# Reshaping a minibinder interface on NusG

The target is transcription termination/antitermination protein NusG from a Poribacteria bacterium.

Target sequence: MNMDGHWYVVQVYTGHENKVKLNLENMVAREGMQNEILQVKVPLTEVVEVKDSKRKVSSRPSYPGYVLINTLHELGPYVEPQVGQKSWSLIQETTGVMNFLGPNARPTALDEDDVQAMLSMATLEEEQPPTPVIEFDVGDEVKVIDGPFSGFPAEIQGIDMERQRLSLSITIFGRSTPVELGFLEVERL

Starting binder sequence: SMSEEEKLERFRERAKEIKKNGADFKKMRELLDSFDDDELYAKGFEMLYELMGKELFEEFREFLAQ

Predicted structure:
């Protein structure tokens, strides 16, 4: 993840960071510039929210309204080699890119300390919770993690893949009780 | 004999009364335990969660575990 070359920041509308990242990546691919515009990053911070007694993990931009771009060569209107001029122009023409961060909206490469700081925030992208490979099987033991039955162990009695619902047998103070919960309301034991 | 829906409505009204009068956990447990049917017990448990709110319900669960 730590890349040599030059790192730049472009300003985008807040909330559009991922859309602009995709636009940039598509433009780079269309123009065959993958050897010059090496990476486009939206640094994310993992945020744990507790709402209505639920823990929800979400990712948010560490720097709202900004997207980081790693390039092989220096960018600018008069830089050498000339591919740096082309890269600069291509990035500016990409839908959703407002300005380069820098004096007079000219691209100014981040110094090493700023790169380290911003990329350290970006490591949180790679610590995303694993996408659950949902291979629940009837008879599996799970633990309820939300709602009135939170903390109770349960056994899967049935799985509705279309509705993404589990039929569970939960033991509540000696009573074995059928309850239906969603896939995100349980965790495997 | 009452239908399951009538039993749940009566449960709801009684639980509201108990909560209004100080939320006595012993009375609430007795009301919940009056369900012989395990499915009705679970529905009652859910109704108490909605009625009491998370914090009071967690205290009630601690009471039940003793």
């Amino acid at each position: 993840m730590n890349m040599d070359g030059h790192w730049y920041v472009v300003q985008v509308y807040t909330g559009h960071e991922n859309k602009v990242k995709l636009n940039l990546e598509n433009m780079v691919a269309r123009e065959g510039m993958q050897n010059e515009i090496l990476q486009v990053k939206v640094p994310l911070t993992e945020v744990v929210e507790v709402k209505d007694s639920k823990r929800k993990v979400s990712s948010r931009p560490s720097y709202p309204g900004y997207v980081l771009i790693n390039t092989l060569h220096e960018l600018g209107p008069y830089v050498e080699p000339q591919v740096g001029q082309k890269s600069w122009s291509l990035i500016q023409e990409t839908t959703g890119v407002m300005n380069f961060l820098g004096p007079n909206a000219r691209p100014t490469a981040l110094d090493e300390d700023d790169v380290q700081a911003m990329l350290s925030m970006a490591t949180l992208e790679e610590e995303q919770p694993p996408t659950p490979v949902i291979e629940f099987d009837v008879g599996d033991e799970v633990k309820v993690i939300d709602g009135p039955f939170s903390g109770f162990p349960a056994e899967i009695q049935g799985i509705d893949m279309e509705r993404q619902r589990l039929s569970l047998s939960i033991t509540i103070f000696g009573r074995s009780t059928p309850v239906e919960l969603g896939f995100l309301e349980v965790e495997r034991l | 004999s009452m239908s399951e829906e009538e039993k749940l409505e009566r449960f709801r009204e009684r639980a509201k009364e108990i909560k209004k009068n100080g939320a006595d956990f012993k009375k609430m447990r007795e009301l919940l335990d009056s369900f012989d049917d395990d499915e009705l017990y679970a529905k009652g448990f859910e109704m108490l969660y909605e009625l009491m709110g998370k914090e009071l319900f967690e205290e009630f669960r601690e009471f039940l575990a003793q």

All structures and outcomes described here come from computation, and none has been measured in the laboratory.

## Binder helix 3 and the loop before it

Problem 1. Binder Ala42 rests against target Phe149 and Thr177, Glu46 against Phe149, and Tyr49 against Gly147 and Pro148. What do the helix 3 swaps A42R, E46M and Y49N do?

Solution. They are strongly disfavored by the calculation, so the starting design remains the current lead. No reliable bound arrangement emerges. Arginine may crowd the space that alanine fits, and asparagine may cover Pro148 poorly, but the effects cannot be separated.

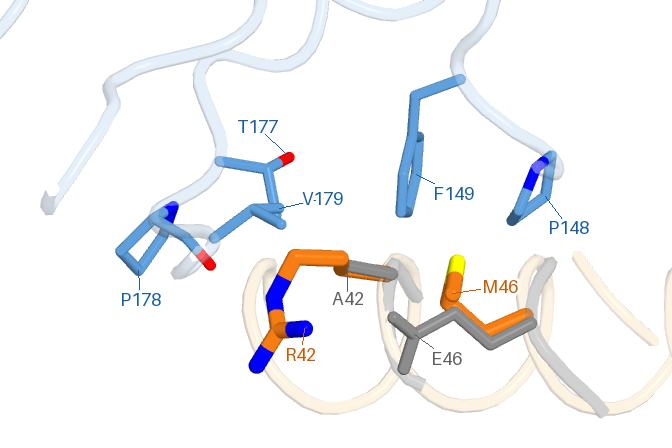
A42R and E46M are overlaid on the earlier pose near target Phe149 and Thr177, with old side chains gray, new ones orange and target residues blue. These views use one predicted model apiece and draw its polar contacts as dashes; the text follows the consensus of the predictions, so the two can differ.

Problem 2. Binder loop residue Phe35 makes a backbone hydrogen bond to target Arg175, Glu46 meets target Phe149, and Lys54 in helix 4 has no lasting contact. How do F35L, E46D and K54A fare?

Solution. This step is predicted to impair binding and is dropped. The binder cannot be placed with confidence, so no contacts are available to explain the loss.

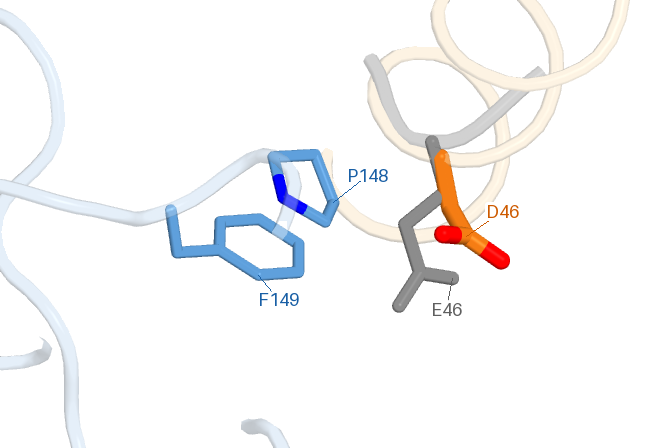
E46D is shown beside target Pro148 and Phe149.

Problem 3. Binder loop residue Asp37 grazes target Arg175, Tyr41 lies against target Ile172 and Arg175, and Glu46 against Phe149. What follows from D37P, Y41R and E46D?

Solution. The swaps are expected to reduce affinity sharply and are discarded. The modelled complex is uncertain. Arginine at 41 could repel target Arg175, and proline could restrict the binder's loop.

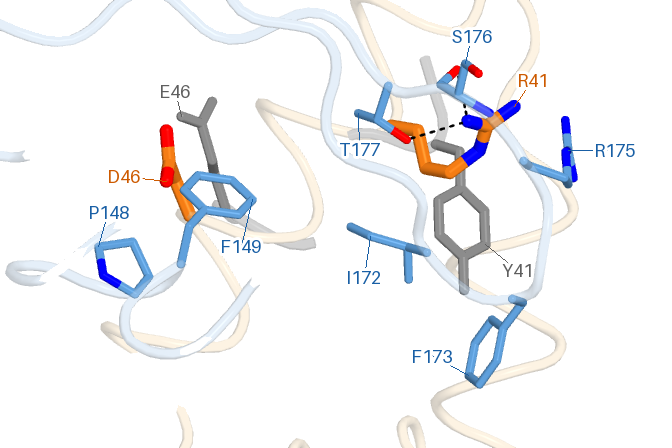
Y41R and E46D appear with target Phe149, Ile172 and Arg175.

## Along the target from Ile172 to Pro178

Problem 4. Binder Asp36 in the loop and Glu39 in helix 3 only brush target Arg175 and Thr177, respectively, while Leu64 in helix 4 touches target Phe173. What do D36I, E39Y and L64M change?

Solution. The calculation strongly favors this design, which becomes the current lead. Ile36 makes a backbone hydrogen bond to target Arg175, Tyr39 lies on target Pro178, and Met64 keeps the Phe173 contact, although binder Asp38 stops packing against Arg175. Aromatic rings pair well with proline, which may help alongside the new hydrogen bond, but the credit belongs to the set.

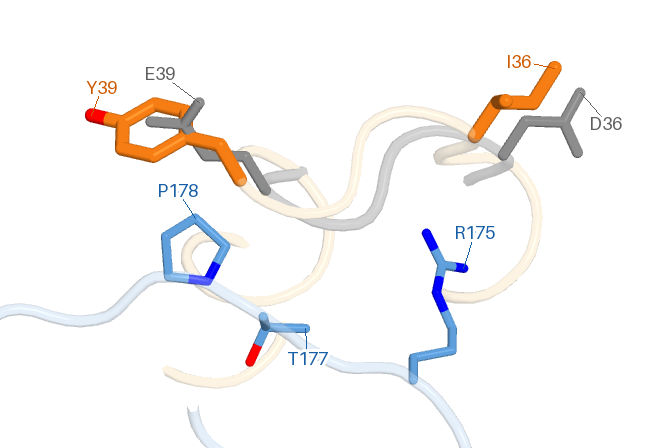
E39Y and D36I are drawn with target Arg175, Thr177 and Pro178.

Problem 5. Binder Phe45 in helix 3 sits among target Pro148, Phe149, Phe152, Ile172 and Phe173, and Tyr49 covers Gly147 and Pro148. Binder Arg61 in helix 4 hydrogen-bonds to the target backbone at Pro148 and Ser150 and leans on Phe152. What happens with F45I, Y49F and R61N?

Solution. Binding is predicted to be impaired, and the current lead stays. Phe49 keeps tyrosine's contacts, but Ile45 loses target Pro148 and Phe152, and Asn61 makes only glancing contact. Binder Tyr39 and Tyr41 also lose target Pro178 and Ile172, respectively. Asparagine is probably too short to replace arginine's hydrogen bonds.

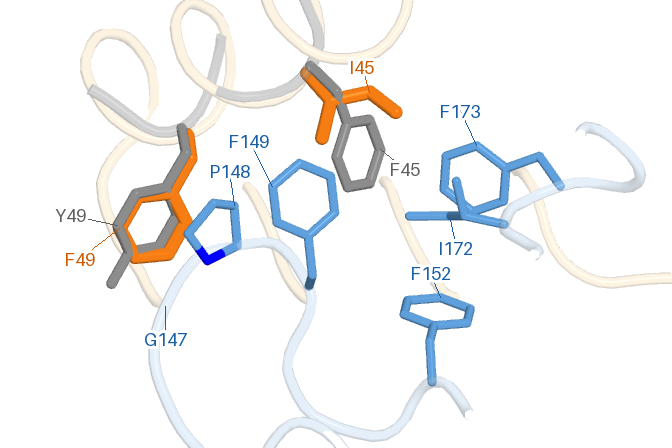
F45I and Y49F are shown among target Pro148, Phe149, Phe152 and Ile172.

Problem 6. Binder Tyr39 contacts target Pro178, Tyr41 contacts Ile172 and Arg175, and Met64 contacts Phe173. What is the effect of Y39K, Y41F and M64L?

Solution. The calculation disfavors the step, which is set aside. Phe41 and Leu64 keep the same partners, but Lys39 hardly reaches Pro178. Binder Asp38 and Phe45 lose their packing with target Thr177 and Phe173, respectively. Removing the ring from the proline plausibly contributes.

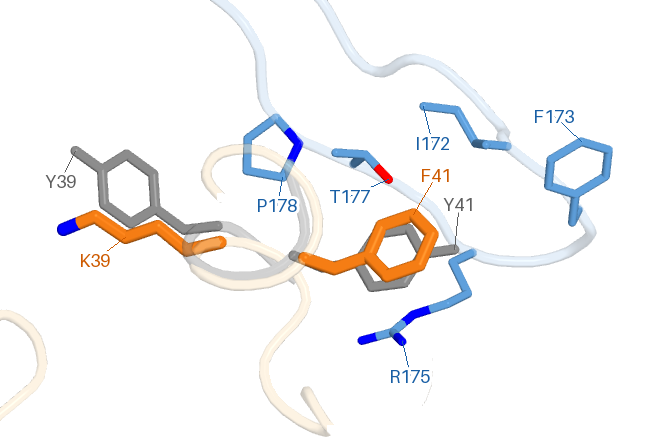
Y41F and Y39K appear beside target Ile172, Arg175 and Pro178.

Problem 7. Binder Asp38 in helix 3 forms a salt bridge with target Arg175 and touches Thr177. Binder Tyr39 covers target Pro178, and Arg61 engages Pro148, Ser150 and Phe152. How do D38Q, Y39V and R61A compare with the current lead?

Solution. They are expected to reduce affinity greatly and are not kept. Gln38 lies against Arg175 without a salt bridge, Val39 only skims Pro178, and Ala61 cannot make arginine's hydrogen bonds. Binder Ile36 also loses its backbone bond, so the cost likely reflects weakening across the site.

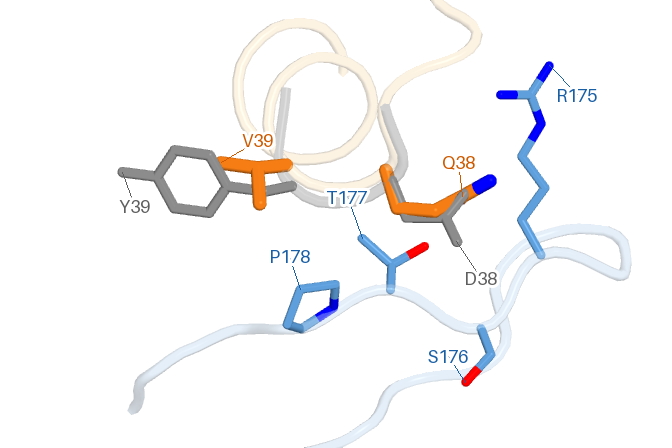
D38Q and Y39V are drawn along target Arg175 through Pro178.

Problem 8. Binder Tyr41 touches target Ile172 and Arg175, Ala42 touches Thr177, and Glu46 touches Phe149. What comes of Y41R, A42Q and E46I?

Solution. These swaps are predicted to impair binding severely, leaving the current lead in place. No dependable complex is found. Two earlier suspects recur: a positive charge near target Arg175 and a larger side chain at binder position 42.

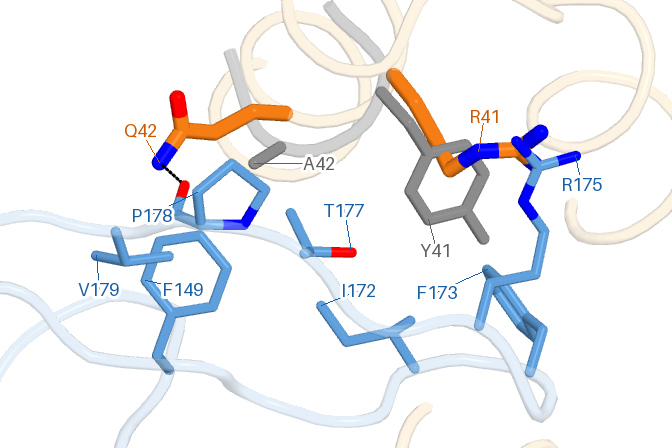
A42Q and Y41R are shown near target Phe149, Ile172, Arg175 and Thr177.

Problem 9. Binder Asp38 pairs with target Arg175, Ala42 meets Thr177, and Phe45 fills the target's hydrophobic patch around Phe149 and Ile172. What do D38R, A42E and F45N do?

Solution. Strongly disfavored by the calculation, the variant is discarded. Its placement is unresolved, but chemistry suggests repulsion in place of the salt bridge, crowding at 42 and a polar amide facing a nonpolar surface.

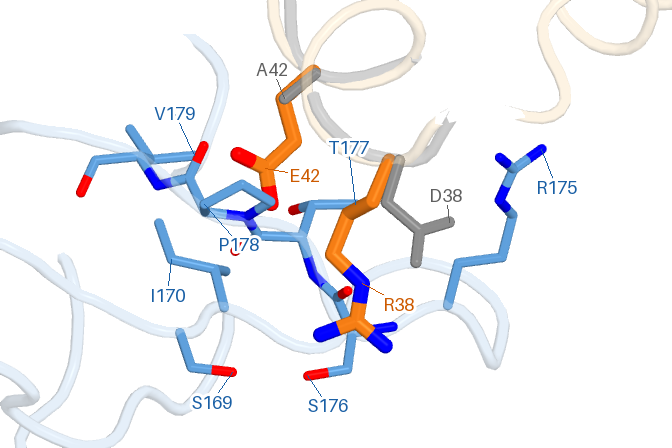
D38R and A42E are overlaid on the earlier pose near target Arg175, Thr177 and Val179.

Problem 10. Binder Asp38 and Tyr41 both engage target Arg175, with Tyr41 also on Ile172, while Arg61 bonds to the target's Pro148 and Ser150 backbone. What results from D38N, Y41E and R61L?

Solution. A large reduction in affinity is expected, and the current lead stands. The model offers no trustworthy arrangement. Losing the ring at 41 and the hydrogen-bond donor at 61 could both matter, and the part played by D38N is unknown.

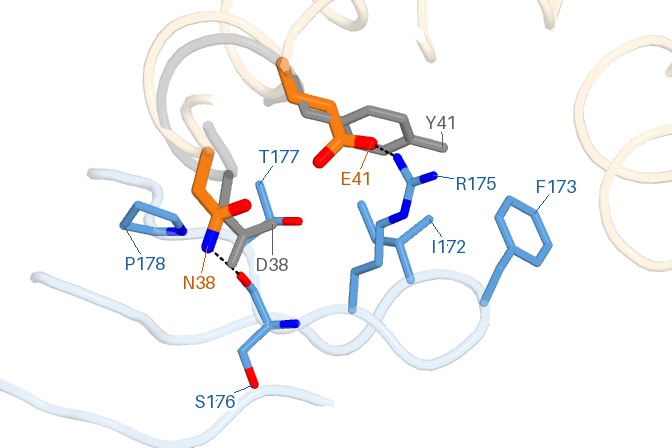
D38N and Y41E appear with target Ile172, Arg175 and Thr177.

## Contacts across binder helices 2 to 4

Problem 11. Binder Glu46 touches target Phe149, Phe57 in helix 4 touches Pro148, and Arg61 engages Pro148, Ser150 and Phe152. How do E46D, F57M and R61M fare?

Solution. The step is disfavored by the calculation and dropped. Asp46 still meets Phe149, Met57 has no lasting contact, and Met61 lies against target Phe152 and Phe173. Binder Leu32 and Tyr41 gain contact with target Phe173 and Thr177, respectively. The added packing apparently cannot make up for the lost ring and hydrogen bonds.

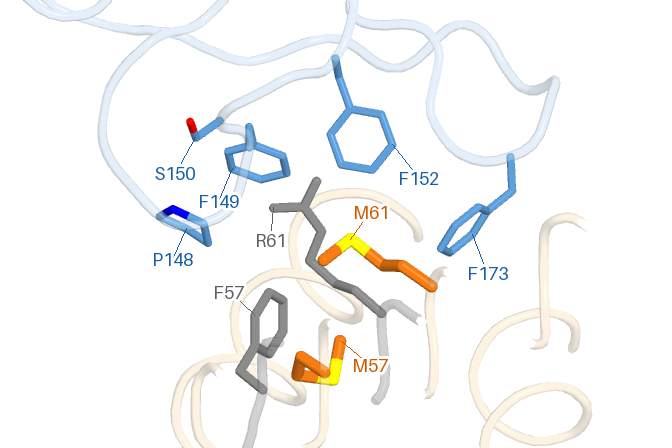
R61M and F57M are drawn with target Pro148, Ser150, Phe152 and Phe173.

Problem 12. Binder Tyr41 rests on target Ile172 and Arg175. What happens when Y41F removes only its hydroxyl?

Solution. This swap is predicted to impair binding, so tyrosine stays. Phe41 keeps both partners and adds target Thr177, so the contacts do not explain the result. The hydroxyl may suit the polar surroundings of Arg175.

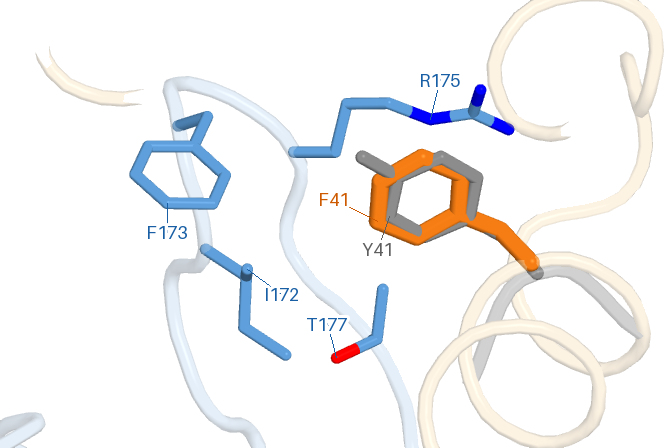
Y41F is shown beside target Ile172, Phe173, Arg175 and Thr177.

Problem 13. Binder Asp37 grazes target Arg175, Ala42 sits against Thr177, and Phe57 against Pro148. What follows from D37A, A42M and F57V?

Solution. The calculation heavily disfavors the set, and it is not retained. No convincing bound structure emerges. Positive, negative, polar and now hydrophobic replacements for Ala42 all accompany this result, which suggests a size limit, although none is tested alone.

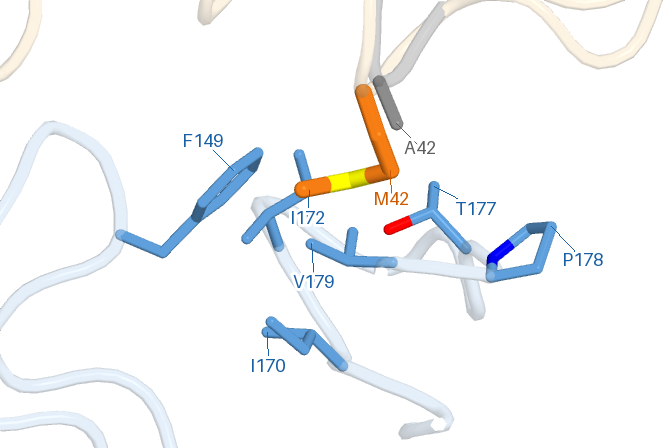
A42M is overlaid on the earlier pose among target Phe149, Ile172, Thr177 and Val179.

Problem 14. Binder Asp33 in helix 2 brushes target Arg175, Phe35 makes a backbone hydrogen bond to it, and Glu46 meets target Phe149. What do D33T, F35N and E46R change?

Solution. They are expected to reduce affinity substantially, and the current lead is unchanged. Asn35 loses steady contact, while Arg46 stays on Phe149. New backbone hydrogen bonds join binder Leu32 and Thr33 to target Arg175, and binder Asp38 to target Thr177, so the contacts explain the large loss poorly. Phe35 may help shape the binder's loop.

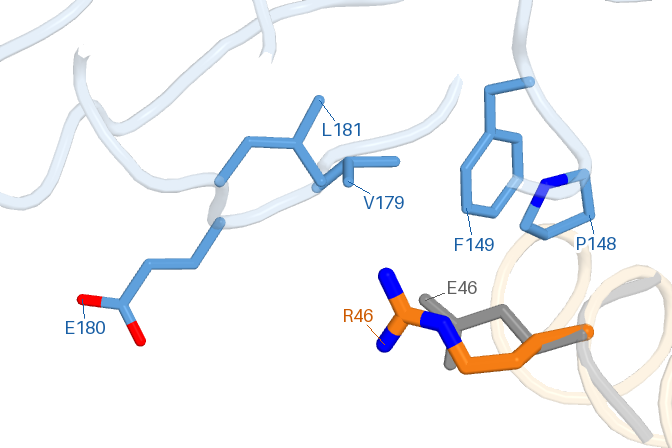
E46R appears near target Phe149, Val179 and Glu180, with the old binder overlaid on the new pose.

Problem 15. Binder Ile36 has a backbone hydrogen bond to target Arg175, Tyr39 covers Pro178, and Met64 meets Phe173. What is the effect of I36E, Y39E and M64L?

Solution. Binding is predicted to be greatly impaired, and the swaps are discarded. Leu64 keeps the Phe173 contact, but Glu36 scarcely reaches Arg175 and Glu39 has no stable partner. This nearly reverses step 4, supporting the inference that the backbone bond and the proline contact matter.

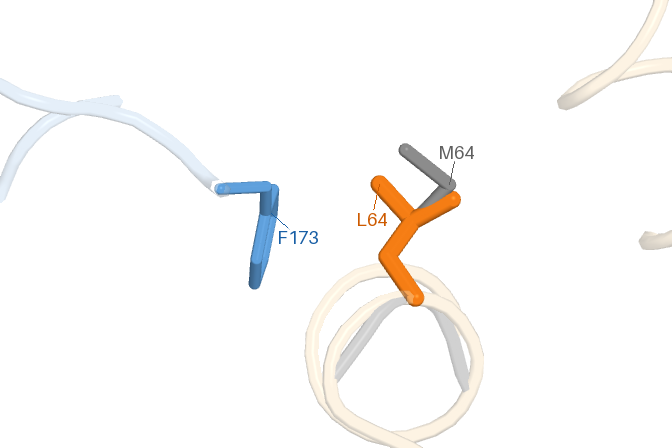
M64L is shown beside target Phe173, with the old binder overlaid on the new pose.

Problem 16. Binder Glu58 in helix 4 has no persistent contact with the target. What does E58M do?

Solution. It is expected to enhance affinity and joins the current lead. Met58 only brushes target Gly147 and Ser150, too little to explain the gain clearly. Removing a negative charge near that loop's backbone carbonyls may help.

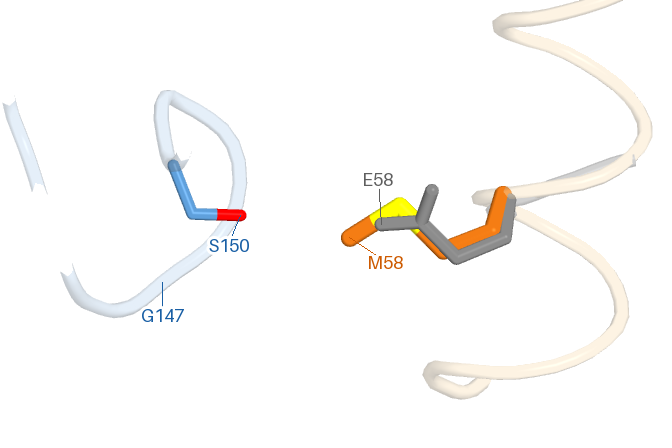
E58M is drawn near target Gly147 and Ser150, with the old binder overlaid on the new pose.

Problem 17. Binder Asp38 forms a salt bridge with target Arg175 and touches Ser176 and Thr177. Binder Ala42 meets Thr177, and Phe45 spans target Pro148, Phe149, Phe152, Ile172 and Phe173. How do D38N, A42G and F45L fare?

Solution. Together they are predicted to improve binding and are carried forward. Asn38 hydrogen-bonds to Arg175 and the Ser176 backbone, Gly42 makes only faint contact, and Leu45 lies against Phe149 and Ile172. Binder Arg61 gains target Phe173, while Tyr41 loses Ile172. Smaller residues may let helix 3 settle where asparagine can bond to the target strand, but no swap is isolated.

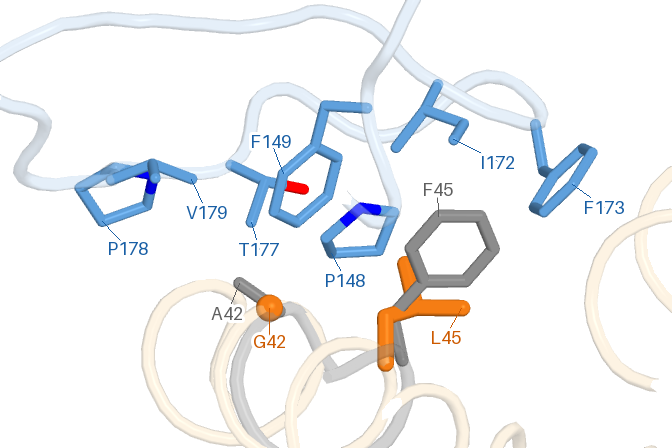
F45L and A42G appear with target Phe149, Ile172 and Thr177.

## The whole interface

The best design overall carries D36I, D38N, E39Y, A42G, F45L, E58M and L64M. The calculation strongly favors it over the start and models its interface with confidence.

Final binder sequence: SMSEEEKLERFRERAKEIKKNGADFKKMRELLDSFIDNYLYGKGLEMLYELMGKELFMEFREFMAQ

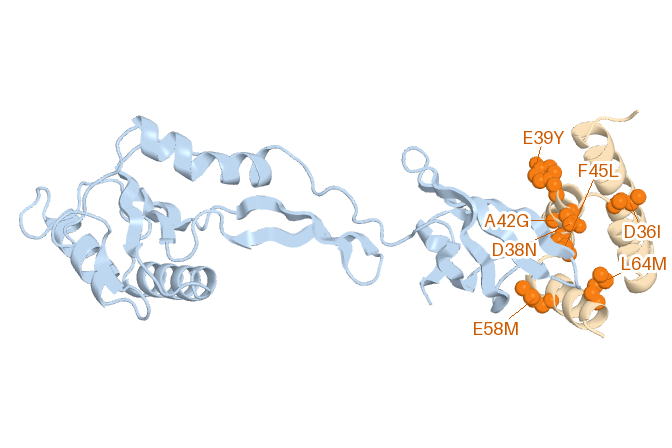
The final complex shows the target in pale blue and the binder in pale orange, with side chains that differ from the start as orange spheres.

Along the target strand, the predictions favor backbone hydrogen bonds from binder Phe35 and Ile36 to target Arg175, a short polar side chain such as Asn38 facing Arg175 and Ser176, and Tyr39 over Pro178. At binder position 41 they prefer tyrosine even to phenylalanine.

Over the target's hydrophobic patch, they favor a tiny residue at binder position 42, leucine or phenylalanine at 45, and Met64 against target Phe173. On the target's Gly147 to Ser150 loop, they favor keeping the packing of binder Glu46, Tyr49 and Phe57 and the hydrogen bonds of Arg61, with methionine replacing glutamate at 58.

The predictions disfavor designs that enlarge position 42, put a charge at 41, make 45 polar, or remove the ring at 39 or the arginine at 61. Only Y41F and E58M are tested alone, so the other preferences are inferred from combined swaps.